The target was the DUF1307 domain-containing protein from Thomasclavelia ramosa.

Target sequence: MKKLIAVILPLLFLTGCSKTVETVCTIPEENSSGLTSSLKMTFVSKDGYVKEVEQKETTKLEGMDISNEEFKNASKELKKSYEKYKGLKYNYSYNKKNSEVVETLEIDCSKADSDTLTLIGLSINEQDLKDNEIIKISLKDSIKNMKSYGLECKEK

Starting minibinder: MKKRKKITYRIEVEKDENGNDIYTVIASEEGKPEEVYIVNSKEEATDAIFDYIKERGYDLPLERLLKLVRFLQMNGNLPQSEVTVEVD

Modelled complex:
């Protein structure tokens, strides 16, 4: 009686673990039109597609006498203006001692549309839109766009 | 009672025949003709808006100033804005 020896090869399960990748793009502090600002873009991606974007802008308002009420009113107007965009949250903080405003736009790409992504300087391939599909945002294309604006990008 | 005036501006960008950016600033005060400024940099375009507002005795509201800061940092699609200013 012969039995076939079943050789069970251990399959190397290179499970395609889908890794979340964080890419940070920055431009150094710049003074233009009498305003000093800096920009930081953070992309959170999976499988080469962007899931979340954080745009952080820091503005120095040195020599400007801006009241707390003015900042409060501006914050409300900016939040209202930005949050009309799908998938976008706006926050700001003001450090009066340093005359510094930090603005943060957080984008949930599962909820964003082409208008939201255009607002933050991203191009959308219209062919990535289908009746029941969410906009797919290529990380590679996003980085190319950021570099064209003069940002330097590094993967973390 | 403060009065409110509507000032509208937008910035358009295009390439000249040599591939250089040209910025067109279109600004109007409610009830008056548009003014057009053609400039060669984002800084000049931003200054044209600042000058337009200041020449009419106003200051740009902080929320609009911060949006122009964003424009100076980004070369993507340009924001278009309608600004309501208060006058005494």

All structures and effects described here were computed, with predicted complexes scored at the interface, and none was measured.

Trial 1 made R70G in the binder's second helix. The arginine had hydrogen-bonded to target Q55 and the backbone of L119, with a backbone hydrogen bond involving E57. The variant underperformed the starting design badly in silico and could not be placed reliably on the target. Glycine probably lost the side chain's hydrogen bonds and may also have loosened the helix.

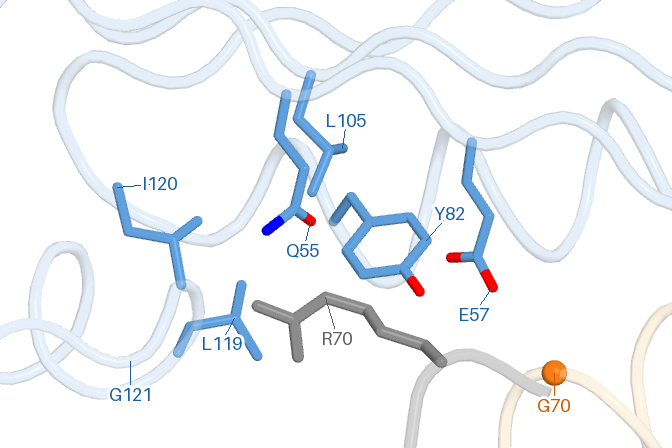
R70G overlaid on the earlier pose near target Q55, E57 and L119, with the old side chain gray, the new one orange and target residues blue. In every panel, a dashed line is a polar contact in that particular model; the discussion ignores those that don't recur across predictions.

Trial 2 combined L62I/E63Q/L66I in the same helix. L62 had packed against target I66, F71 and A74, E63 against A74, E77 and L78, and L66 against T59, L78 and E103. Predicted binding was much weaker, with no dependable pose. Isoleucine branches near the backbone and suits helices less well than leucine, but the loss could not be assigned to any one substitution.

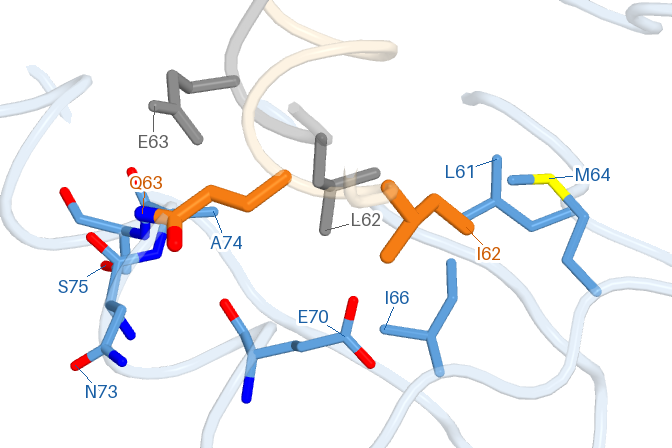
L62I and E63Q overlaid on the earlier pose near target L61, I66 and A74.

Trial 3 tried R70L, again replacing the hydrogen-bond donor to target Q55 and L119. The predicted effect was strongly negative, and the binding mode was uncertain. Leucine favors helices yet fared poorly like glycine, suggesting that arginine's reach and polar tip were what mattered.

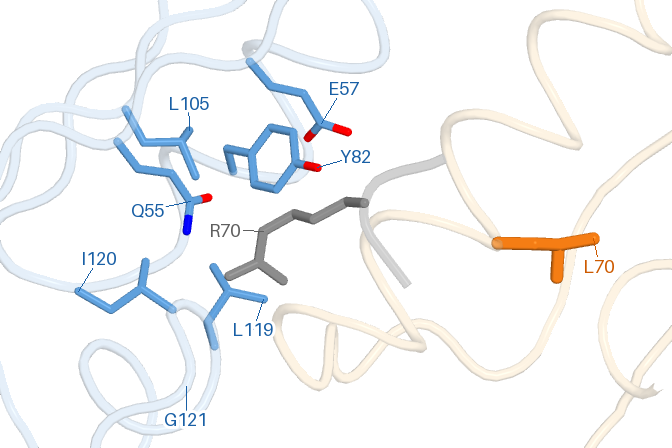
R70L overlaid on the earlier pose near target Q55, E57 and L119.

In trial 4, L66A shortened the leucine lying against target T59, L78 and E103. The variant was far inferior by the score and had no convincing placement. A methyl group probably could not fill the space that leucine had occupied.

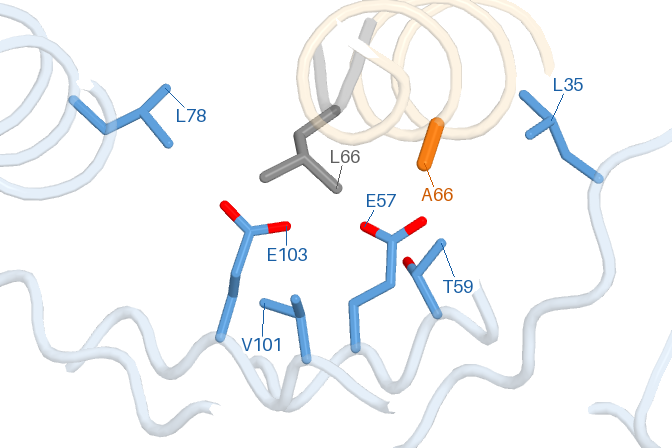
L66A overlaid on the earlier pose near target T59, L78 and E103.

Trial 5 introduced L62R where leucine had met target I66, F71 and A74. It underperformed by a wide margin in silico, leaving the pose unresolved. That nonpolar patch likely offered little to offset the cost of burying a charge.

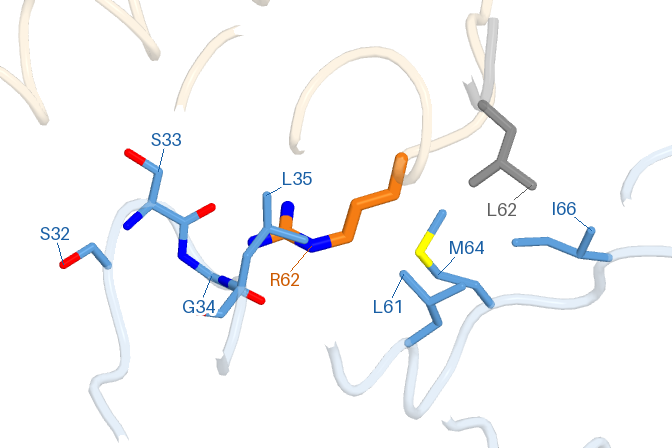
L62R overlaid on the earlier pose near target L61, M64 and I66.

Trial 6 made E43Q/D47E/E63M. In the binder's first helix, E43 had grazed target S32 and S33, and D47 had hydrogen-bonded to S33, while E63 had rested on A74, E77 and L78. Predicted binding was far weaker, and no reliable complex emerged. Lengthening D47 might have misplaced its hydrogen bond, though the effects of these substitutions could not be separated.

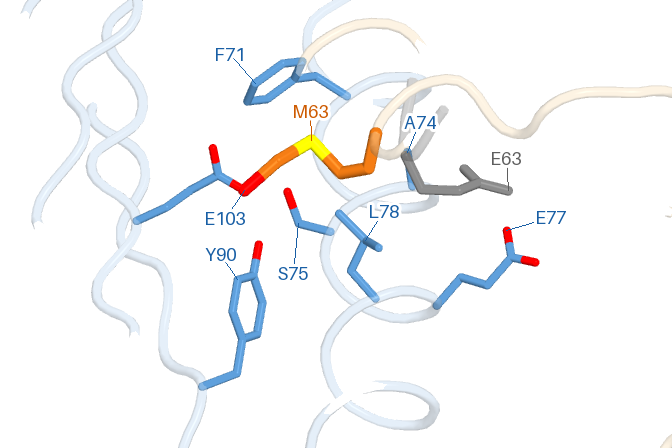
E63M near target A74, E77 and L78.

Trial 7 tested V69L at a second-helix position touching target L35 and T59. The predicted effect was about neutral, so the starting design stayed. The leucine kept only L35, while binder L62 gained packing on target L61 and binder N77 a hydrogen bond to target Y85. These shifts may have offset one another.

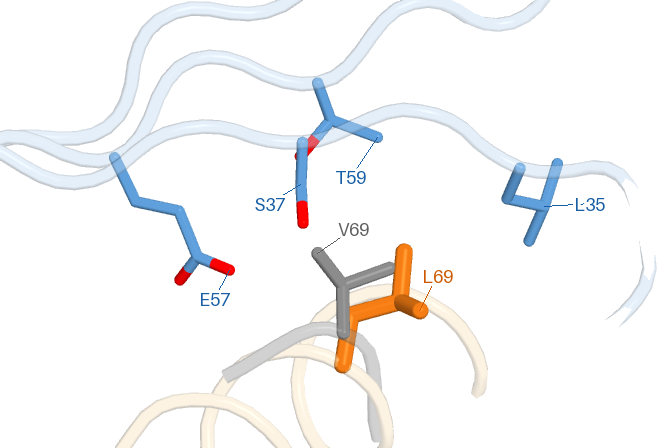
V69L near target L35 and T59.

Trial 8 made E63Q alone, at the glutamate beside target A74, E77 and L78. By the score it was greatly inferior, with no trustworthy pose. Glutamine has nearly the same shape, so the charge appeared to matter, although the contacts did not explain why. This substitution could have been enough to account for trial 2.

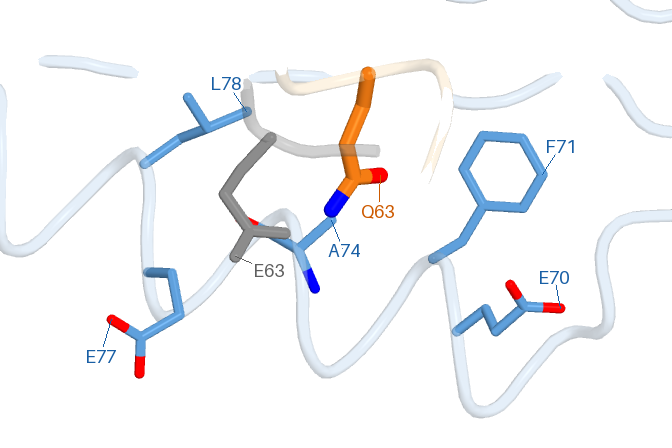
E63Q overlaid on the earlier pose near target A74, E77 and L78.

Trial 9 placed E82T in the binder's fourth strand, where glutamate had made no consistent target contact. It outperformed the starting design in silico and became the running best. Threonine also stayed off the target, but binder L78 gained packing on target Y149, and binder K67 lost its packing on target Y82. Threonine favors strands, so an indirect effect through the fold was plausible.

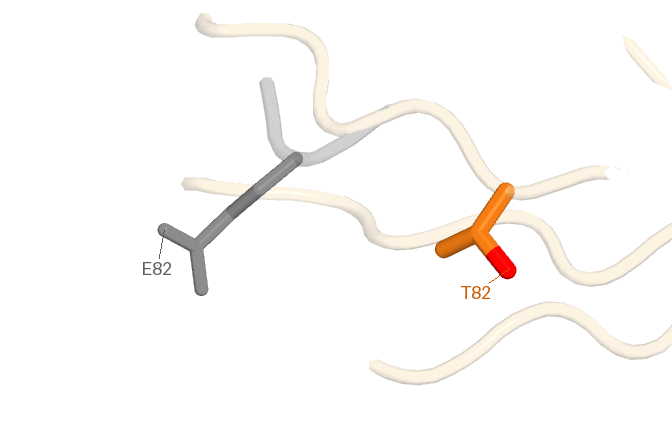
E82T with the old binder overlaid on the new pose and no target residue near enough to draw.

Trial 10 added Q73R to that design, replacing a second-helix glutamine that had packed on and hydrogen-bonded to target S37. Predicted binding was essentially unchanged, and the substitution was dropped. Arginine kept a hydrogen bond to S37, packed on target E30 and bonded to its backbone. Other contacts formed as well, but binder L78 left target Y149, and the additions brought no net benefit.

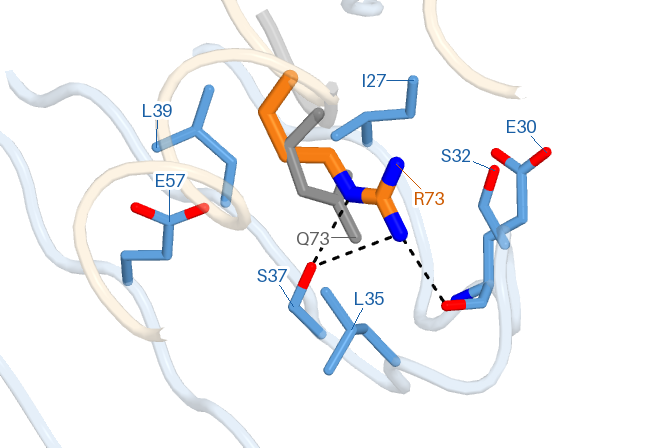
Q73R near target E30, S37 and E57.

Trial 11 tried Q73L at the same glutamine facing target S37. The predicted effect was positive, making this the running best. Leucine gave up the hydrogen bond and packed against target E30, S37, S38, L39 and E57, while binder K67 regained target Y82. Nonpolar coverage of this strand surface seemed to be worth more than the hydrogen bonds of glutamine or arginine.

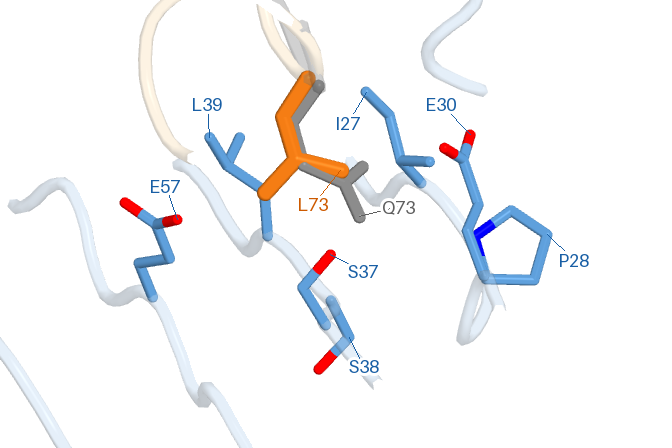
Q73L near target E30, S37, S38, L39 and E57.

Trial 12 combined E43Q/E63R/M74L. E43 had contacted target N31 and S32, E63 had lain against A74, E77 and L78, and M74 had packed on L39 and Y149. The variant was far inferior to the running best by the score, and its pose was uncertain. Losing the acid at position 63 was a possible cause, given trial 8, but the branched leucine might also have fitted poorly.

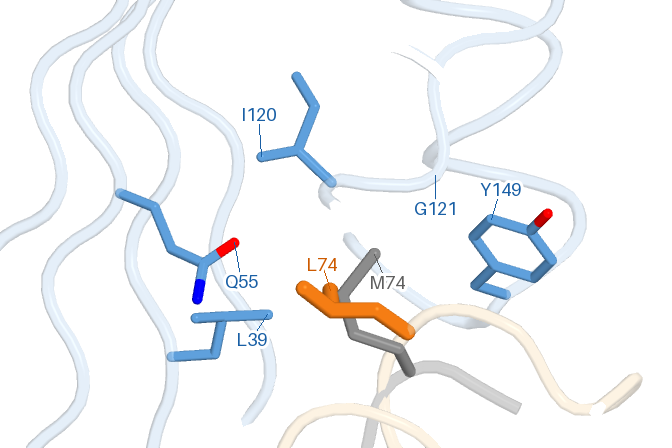
M74L near target L39 and Y149.

Trial 13 made E34D/E63D/N75D. E34, in a binder loop, had no lasting target contact, E63 had touched target A74, E77 and L78, and N75 had brushed Y149. Predicted binding was stronger, and all three substitutions entered the running best. D34 and D75 remained peripheral, and D63 kept the same neighbors despite sitting near the like charge of E77. Binder L62, L66 and M74 gained target L61, V101 and M146, respectively, while binder R70 lost its contacts with E57 and K42 its packing on E30. The second helix may have seated more snugly, but no single substitution could be credited.

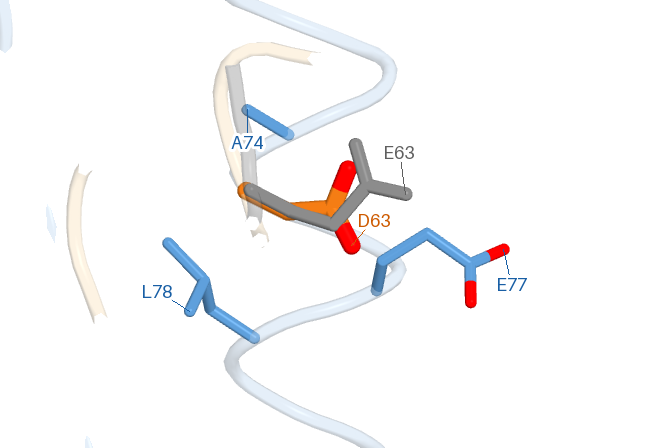
E63D near target A74, E77 and L78.

Trial 14 introduced L66Q where leucine had packed on target T59, L78, V101 and E103. The predicted effect was heavily negative. The binder adopted a different pose, with glutamine against target E57. Together with L66A, this suggested that the site needed both bulk and nonpolar character.

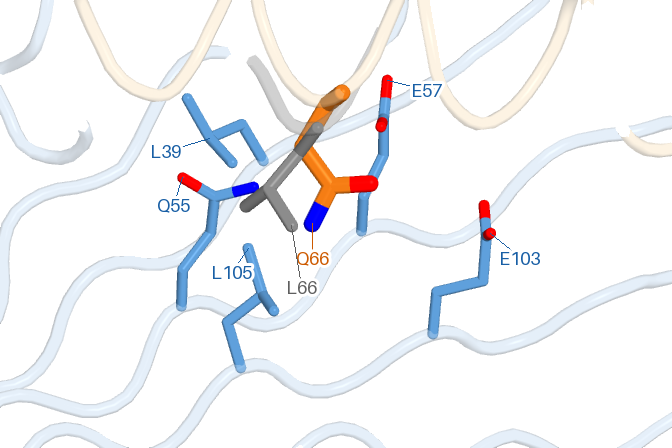
L66Q near target Q55, E57 and E103, with the old binder overlaid on the new pose.

Trial 15 isolated E43Q, at a residue that had packed on target S32 and made a backbone hydrogen bond with it. The variant was level with the running best by the score and was not kept. Both contacts survived, while binder R70 recovered its backbone bond with target E57 and binder L66 lost V101. The charge seemed dispensable, making E43Q an unlikely cause of the losses in trials 6 and 12.

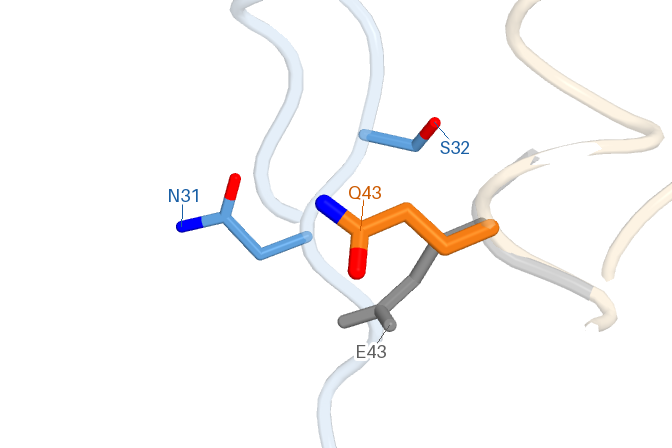
E43Q near target N31 and S32.

Trial 16 made F50Y in the first helix, where the ring had rested on target S33 and L35. It underperformed sharply in silico. Tyrosine retained L35 but lost S33, perhaps because its hydroxyl was crowded or lacked a partner.

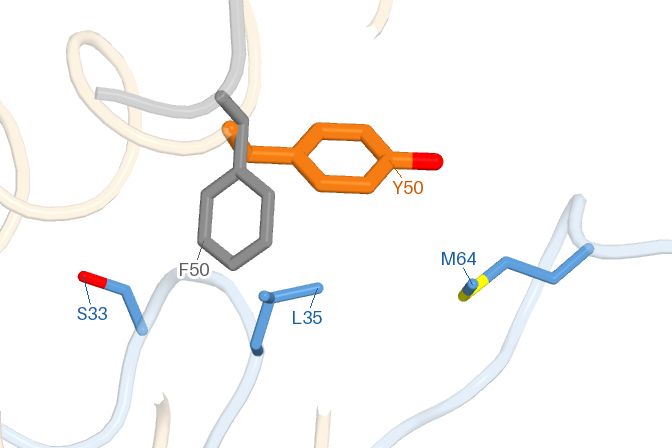
F50Y near target S33, L35 and M64.

Trial 17 combined L65I/K67N/R70Y. L65 had touched target L35, K67 had packed on L78 and Y82 and hydrogen-bonded to S81, and R70 had bonded to Q55 and the L119 backbone. Predicted binding was much weaker, without a credible pose. Losing R70 fitted the earlier results, though the shorter asparagine or the isoleucine could have contributed.

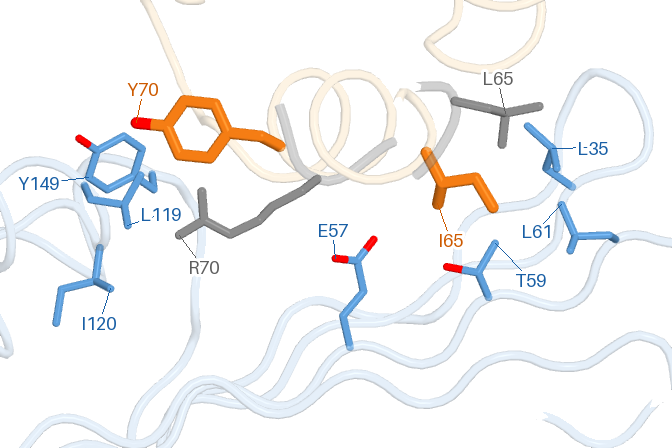
R70Y and L65I overlaid on the earlier pose near target L35, E57 and L119.

The overall best came from trial 13 and carried E34D/E63D/Q73L/N75D/E82T. It was far superior to the start by the score, and its interface was predicted with confidence.

Final minibinder: MKKRKKITYRIEVEKDENGNDIYTVIASEEGKPDEVYIVNSKEEATDAIFDYIKERGYDLPLDRLLKLVRFLLMDGNLPQSTVTVEVD

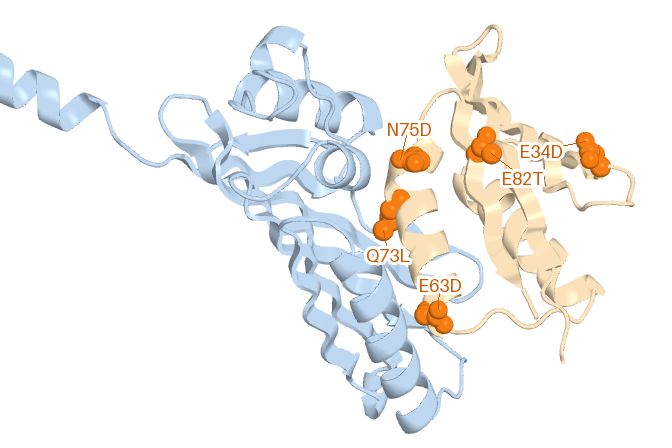
The final complex, with the target pale blue, the binder pale orange and side chains differing from the start as orange spheres.

The predictions favored an interface carried by the binder's second helix, with leucine at position 62 against target I66 and F71, at 66 against T59 and L78, and at 73 across S37 to L39. They favored arginine at 70, reaching target Q55 and the L119 backbone, and an acidic residue at 63. Binder K67 on target S81 and Y82, and M74 on L39, M146 and Y149, also contributed contacts, though neither was changed alone. In the first helix, phenylalanine was preferred at 50, while D47 hydrogen-bonded to target S32 and S33 and K42 formed a salt bridge with E30. Threonine helped at 82, away from the interface, and positions 43 and 69 tolerated conservative substitutions. The predictions argued against replacing R70, putting a charge at 62, shrinking L66 or making it polar, removing the acid at 63, and adding a hydroxyl to F50.